Engineer: The target is a Bacillota protein containing a transcriptional coactivator p15 (PC4) C-terminal domain.

Target sequence: MKNIDIKITEELAVLSVSGSGYTKEINLVSWNGAEPKYDIRSWSPGREKCGKGITLTQAEVKNLFLALQKVLSE

Starting nanobody sequence: QVQLVESGGGVVQPGRSLRLSCAASGFTIIFAVLGWYRQAPGKQRELVAYIIVNIGYTRYADSVKGRFTISRDNSKNTMYLQMNSLKPEDTAVYYCARIRYPYGSYDYWGQGTQVTVSS

This is the structural model for those sequences.
Amino acid sequence: MKNIDIKITEELAVLSVSGSGYTKEINLVSWNGAEPKYDIRSWSPGREKCGKGITLTQAEVKNLFLALQKVLSE
Amino acid sequence: QVQLVESGGGVVQPGRSLRLSCAASGFTIIFAVLGWYRQAPGKQRELVAYIIVNIGYTRYADSVKGRFTISRDNSKNTMYLQMNSLKPEDTAVYYCARIRYPYGSYDYWGQGTQVTVSS
């Protein structure tokens, strides 16, 4: 099994912080040296562990943005 | 270009208050993590407080809890540090910074503003 190399190439936003110090974040992340993609996931304090999350292409982020505008505007 | 400019330092008597400002330009502070650091003569620079601006999450060093309050005004692109009940041990140069993860790393900071607490 290959080791997974995770690199946050650009920090975009912190969405929340839990009582234990875990964050939910959106960043640009390169997995195993690949071109960076949008990534929404939780992180442990100090980013020692990455939690569960999802990787999104630019097109998916654009569609998410449009959907959220509709949902939040009532 | 990214710039952080501190202001509001000065010389005050113990027990008095000061309010520091950190004006940011070249980026919007809304999604940033910003902090205040201080460095006393002969000491290492230490984190005083930080804020995750968009969610309003704040943390403080134990030595300043209850006396200092970090805040921001997104419309002015400015962070503040309200320093109450000042003590001589608060004497230091105070810096604002944009903090990277993990906390304690930063990629931009200002030139600093001197705070001196003495009678």

Analyst: All structures and binding effects here are computed, not measured.

Engineer: The first trial is Ile55Gly/Ile99Asn/Tyr101Gln. In the binder's CDR2, Ile55 rests on target Ser16. In its CDR3, Ile99 grazes target Glu11, while Tyr101 lies against target Glu11 and Arg47, its backbone hydrogen-bonding to Glu11. Which way does predicted binding move?

Analyst: Sharply downward, with no reliable pose. Lost nonpolar surface may be responsible, but no single substitution can be blamed.

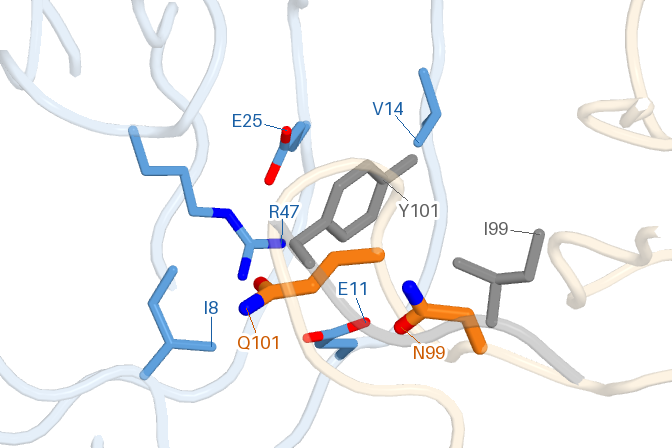
Tyr101Gln/Ile99Asn laid onto the earlier pose, with old side chains gray, new ones orange, and target residues including Glu11 and Arg47 blue. In every panel, a dashed line is a polar contact in that particular model; the text goes by what most predictions agree on, which may be fewer bonds.

Engineer: Binder Asn54 hydrogen-bonds to the backbone of target Val14. With Asn54Tyr/Ile99His/Tyr101Glu, would the modelled complex be more or less stable?

Analyst: Far less stable, and its placement is uncertain. A new carboxylate near target Glu11 could be repelled.

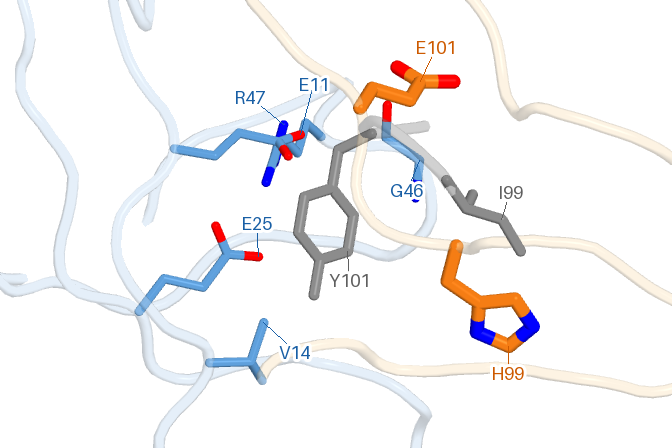
Tyr101Glu/Ile99His near target Glu11, Glu25 and Arg47.

Engineer: Binder Phe31, in CDR1, contacts target Ala13, and binder Pro102 brushes target Gly46. Is Phe31Trp/Tyr101Gln/Pro102Ser a predicted gain, loss, or wash?

Analyst: A large loss, with no dependable structure to explain it. The starting nanobody remains the working design.

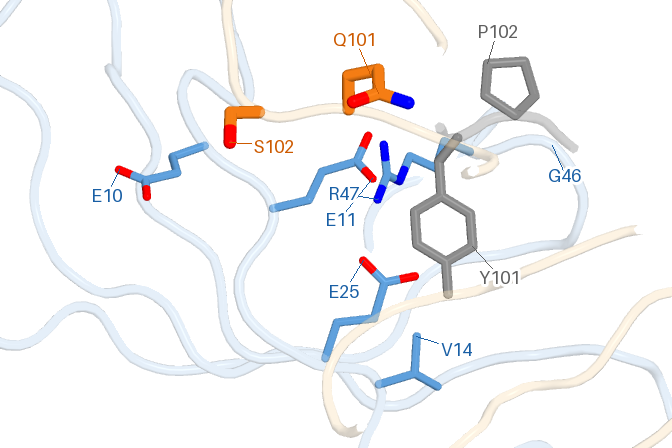
Tyr101Gln/Pro102Ser overlaid on the earlier pose near target Glu11 and Gly46.

Engineer: Tyr101Phe/Pro102Ile changes the CDR3 pair beside target Glu11, Gly46 and Arg47. Is it predicted to bind more strongly than the working design?

Analyst: Yes, and both substitutions carry forward. Binder Phe101 keeps tyrosine's contacts, suggesting the hydroxyl is dispensable. Binder Ile102 adds packing against target Ile8 and Glu11 and a backbone hydrogen bond to Glu11, plausibly securing the loop.

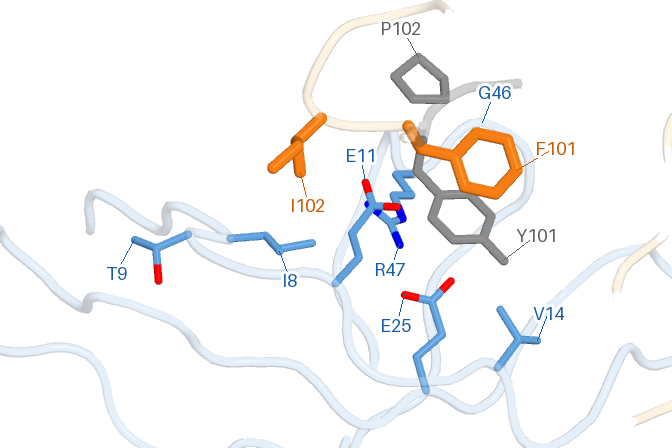
Tyr101Phe/Pro102Ile near target Ile8, Glu11 and Arg47.

Engineer: Binder Arg100 skims target Glu11, while Phe31 and Phe101 retain their contacts. Does Phe31Leu/Arg100Gln/Phe101Gln improve predicted binding?

Analyst: No, it makes it much worse, leaving no convincing pose. Removing two contacting rings may cost too much packing.

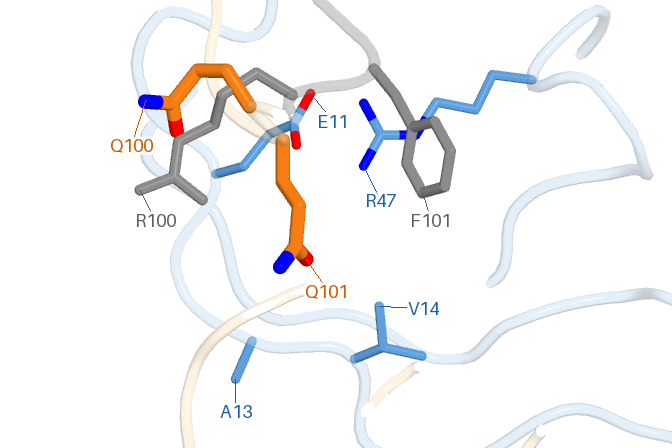
Phe101Gln/Arg100Gln overlaid on the earlier pose near target Glu11 and Arg47.

Engineer: Binder Thr28 has no lasting contact, Ile99 grazes target Glu11, and Ile102 meets target Ile8 and Glu11. Where does Thr28Ser/Ile99Leu/Ile102Asn push predicted binding?

Analyst: Upward, making this the working design. Binder Ser28 and Leu99 add no contacts, but the pose shifts. Binder Asn102 now leans on target Arg47, while Phe101 leaves that residue for target Leu12, Ala13 and Val14. Seating the ring on this nonpolar strand may explain the gain.

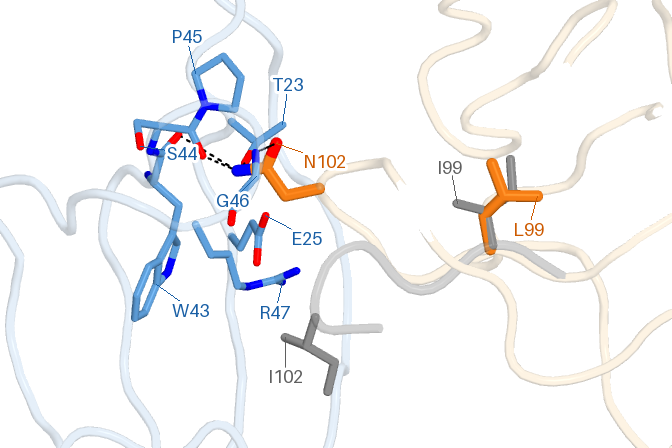
Ile102Asn/Ile99Leu near target Thr23 and Arg47, with the old binder laid onto the new pose.

Engineer: Binder Tyr57, in CDR2, rests on target Val17, and Asn102 on target Arg47. Would Tyr57Phe/Asn102Asp make the modelled complex more or less stable?

Analyst: Much less stable, with no trustworthy placement. Both substitutions preserve shape but remove hydrogen-bond donors, and aspartate's charge may suit nearby target Glu25 poorly.

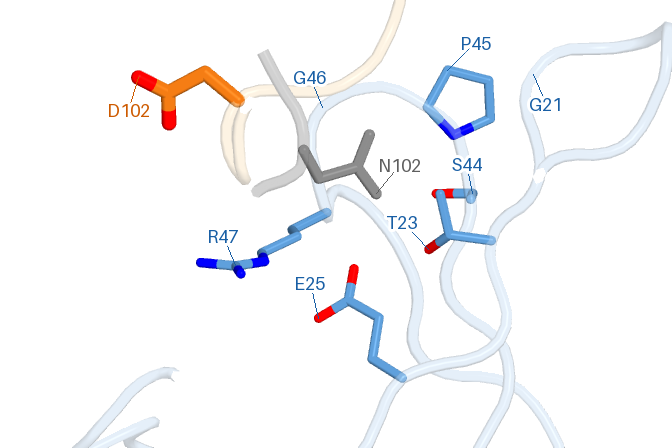
Asn102Asp near target Thr23, Glu25 and Arg47.

Engineer: In CDR3, Tyr103 just reaches target Val17 and Ser105 has no regular partner. Quick check on Tyr103Thr/Ser105Ile: predicted gain, loss, or wash?

Analyst: A wash, so neither is kept. Binder Thr103 meets target Arg47, and Asn102 gains packing against target Thr23 and a hydrogen bond to the target's Gly21 backbone. The added contacts bring no evident benefit.

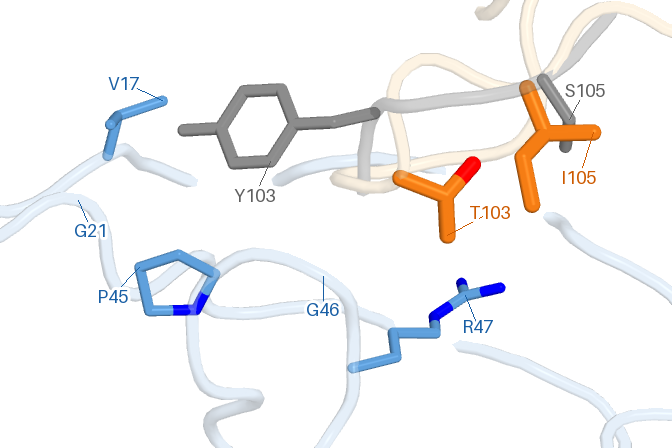
Tyr103Thr/Ser105Ile near target Val17, Gly21 and Arg47.

Engineer: Gly104Leu/Ser105Ile/Asp107Leu replaces CDR3 residues without persistent contacts. Is this variant expected to bind more strongly?

Analyst: No, about equally, and it is set aside. Binder Leu104 only brushes target Gly46, so the added hydrophobic surface apparently finds little to cover.

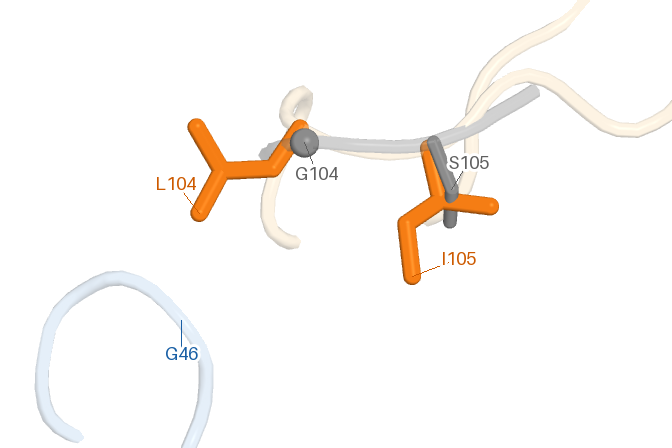
Gly104Leu/Ser105Ile near target Gly46.

Engineer: Binder Tyr57 touches target Val17, and Arg100 now forms a salt bridge with target Glu11. Binder Phe101 covers target Glu11 through Val14, plus Glu25. Does Tyr57Ile/Arg100Tyr/Phe101Trp improve predicted binding?

Analyst: No, it falls steeply, and no clear pose emerges. Tyrosine cannot keep the salt bridge, and tryptophan may be too bulky.

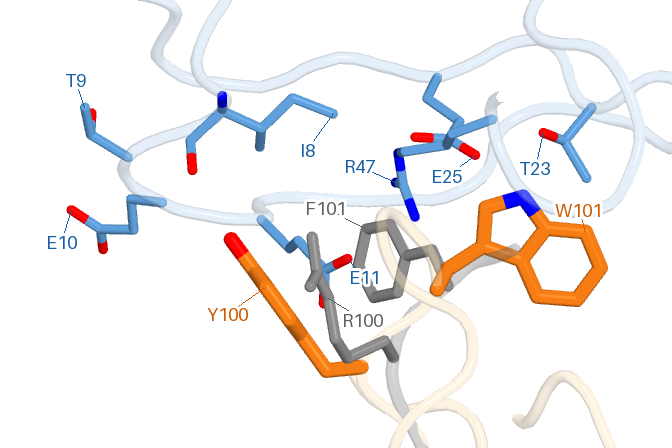
Phe101Trp/Arg100Tyr overlaid on the earlier pose near target Glu11 and Glu25.

Engineer: Phe31Leu/Tyr57Phe/Phe101Leu alters the rings on target Ala13, Val17 and the Glu11 strand. In which direction does computed binding go?

Analyst: Far downward. Binder Phe57 still contacts target Val17, but Leu31 hardly reaches target Leu12 and Ala13, and Leu101 retains only its backbone hydrogen bond to target Glu11. Leucine seems unable to replace a broad, flat ring here.

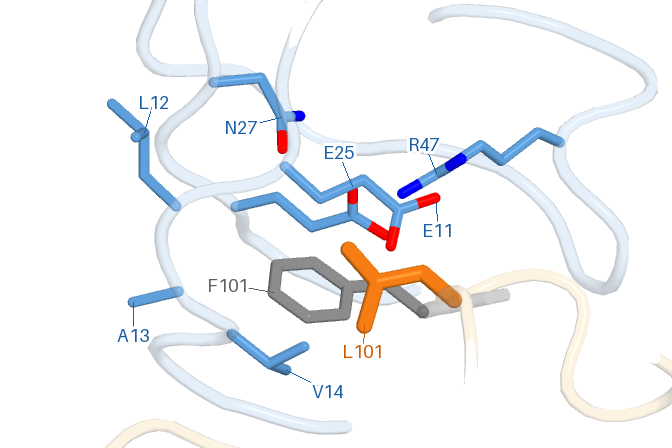
Phe101Leu near target Glu11, Ala13 and Val14.

Engineer: Binder Leu34, in CDR1, and Ser105 lack steady contacts, while Tyr103 skims target Val17. Would Leu34Met/Tyr103Asp/Ser105Thr leave the predicted complex more or less stable?

Analyst: Less stable. Binder Asp103 only grazes target Gly46, and Phe101 gains a backbone hydrogen bond to target Arg47. These contacts don't explain the decline.

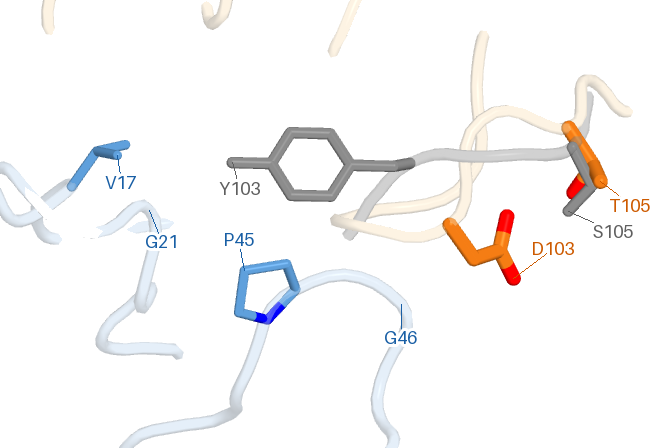
Tyr103Asp/Ser105Thr near target Val17 and Gly46.

Engineer: Ile55Ser/Arg100Glu/Phe101Gly changes the binder's partners for target Ser16, Glu11 and the strand between them. Predicted gain, loss, or wash?

Analyst: A heavy loss, without a credible pose. Charge reversal probably turns attraction to target Glu11 into repulsion, while glycine removes the ring entirely.

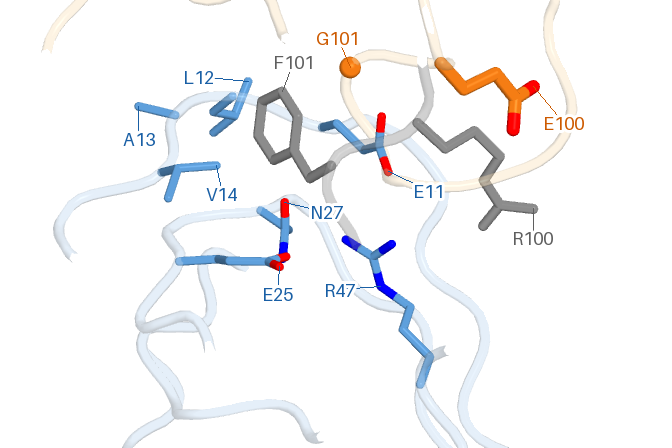
Phe101Gly/Arg100Glu overlaid on the earlier pose near target Glu11 and Val14.

Engineer: Binder Tyr103 lightly touches target Val17, and binder Gly104 and Asp107 have no consistent partners. Is Tyr103Thr/Gly104Leu/Asp107Ile a stronger predicted binder than the working design?

Analyst: Yes, stronger, and all three are kept. Binder Thr103 settles against target Gly46 and Arg47, and Asn102 gains a hydrogen bond to that arginine's backbone. The smaller threonine may let the loops fit closer. However, Tyr103Thr and Gly104Leu each appeared in a neutral trial, and binder Leu104 and Ile107 make no lasting contact, so the credit stays with the combination.

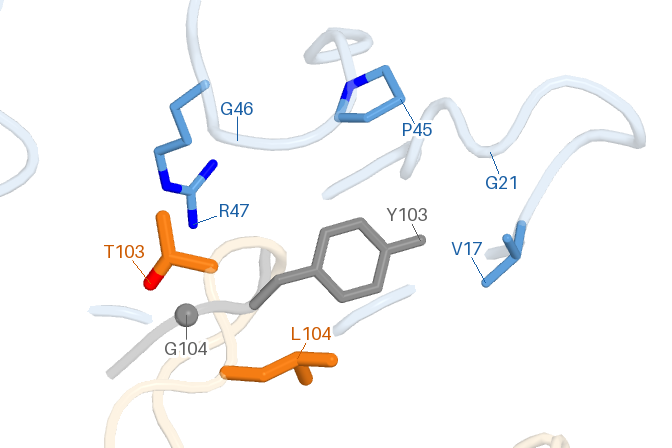
Tyr103Thr/Gly104Leu near target Gly46 and Arg47.

Engineer: Binder Tyr57 still meets target Val17. Binder Phe101 keeps its packing, with backbone hydrogen bonds to target Glu11 and Arg47. Does Tyr57Trp/Phe101Asn improve modelled binding?

Analyst: No, it worsens it. Binder Trp57 holds target Val17 and Asn102 gains a hydrogen bond to target Glu25, but Asn101 reaches only target Glu11 and Val14. Reduced coverage of the strand is a likely cost.

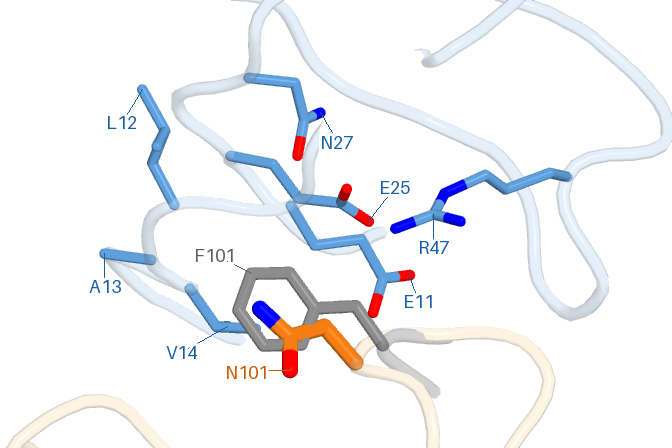
Phe101Asn near target Glu11, Val14 and Glu25.

Engineer: Binder Ile55 sits against target Ser16, with Phe101 along the same strand. Which way does Ile55Phe/Phe101Met push expected binding?

Analyst: Steeply downward, with the pose unresolved. Flexible methionine may replace the ring poorly, though the bulkier binder Phe55 could also contribute.

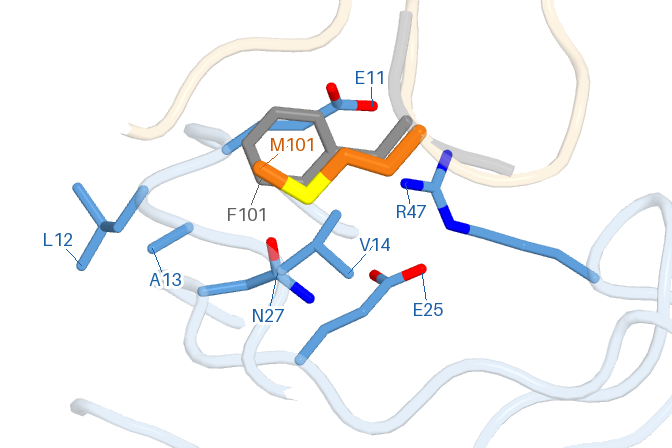
Phe101Met near target Glu11, Ala13 and Val14.

Engineer: Binder Asn102 hydrogen-bonds to target Thr23 and the backbones of Ser44, Gly46 and Arg47, and rests against that arginine. Binder Tyr106 has no steady contact. With Asn102Thr/Tyr106Pro, is the computed complex more or less stable?

Analyst: Less stable. Binder Thr102 hydrogen-bonds to target Thr23 and Glu25 and touches Pro45 through Arg47, but the bonds to the loop's backbone disappear. Asparagine's amide probably suits that loop better, although proline might also distort CDR3.

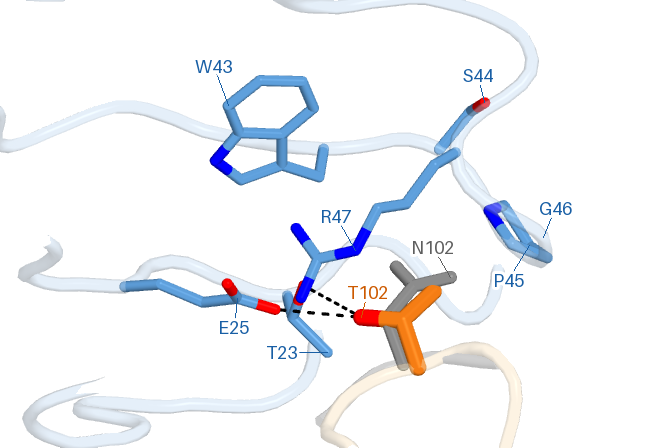
Asn102Thr near target Thr23, Glu25 and Ser44 through Arg47.

Engineer: Binder Asn54 bonds to the target's Val14 backbone, while Ile55 and Tyr57 cover target Ser16 and Val17. Is Asn54Val/Ile55Phe/Tyr57Phe a predicted gain, loss, or wash?

Analyst: A large loss. Binder Phe55 spreads across target Val14, Leu15 and Ser16, Phe57 keeps target Val17, and Asn102 adds packing against target Thr23. But binder Val54 loses the hydrogen bond, and extra packing apparently cannot compensate for the polar groups removed.

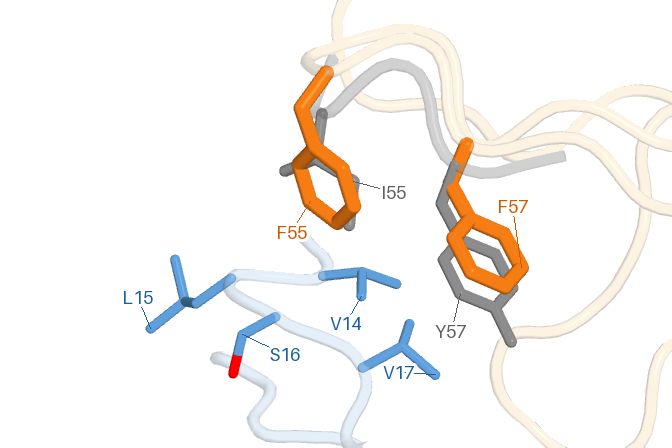
Ile55Phe/Tyr57Phe near target Val14 through Val17.

Engineer: Which design comes out best, and what does this target want?

Analyst: The best carries Thr28Ser/Ile99Leu/Tyr101Phe/Pro102Asn/Tyr103Thr/Gly104Leu/Asp107Ile. It is predicted to bind far better than the start, with a confidently modelled interface.

Final sequence: QVQLVESGGGVVQPGRSLRLSCAASGFSIIFAVLGWYRQAPGKQRELVAYIIVNIGYTRYADSVKGRFTISRDNSKNTMYLQMNSLKPEDTAVYYCARLRFNTLSYIYWGQGTQVTVSS

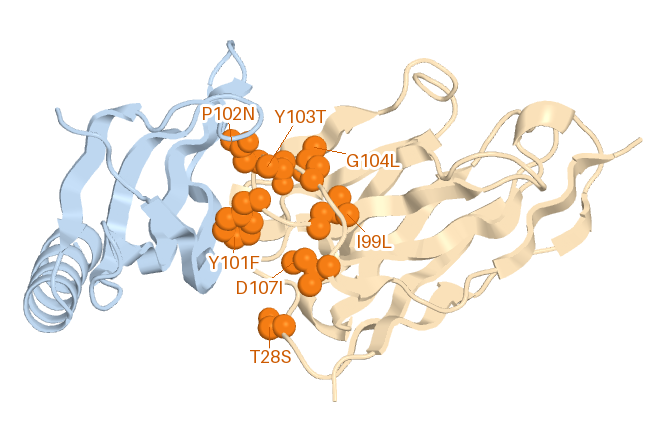
The final complex, with the target pale blue, the binder pale orange and side chains differing from the start as orange spheres.

Analyst: The predictions favor covering the target strand from Glu11 to Val17 while gripping its Ser44 to Arg47 loop. Along the strand, that means the binder's flat rings at Phe31 and Phe101, branched nonpolar Ile52 and Ile55 on target Val14 and Ser16, a hydrogen-bonding amide at Asn54, and Tyr57 on target Val17. At the loop, they favor binder Asn102's neutral amide beside a compact Thr103.

They disfavor replacing binder Phe101, placing acidic side chains at binder positions 100 through 103, and stripping polar groups from CDR2. Added hydrophobicity away from the interface brings no consistent benefit. Because every trial combines substitutions, each positional preference remains an inference.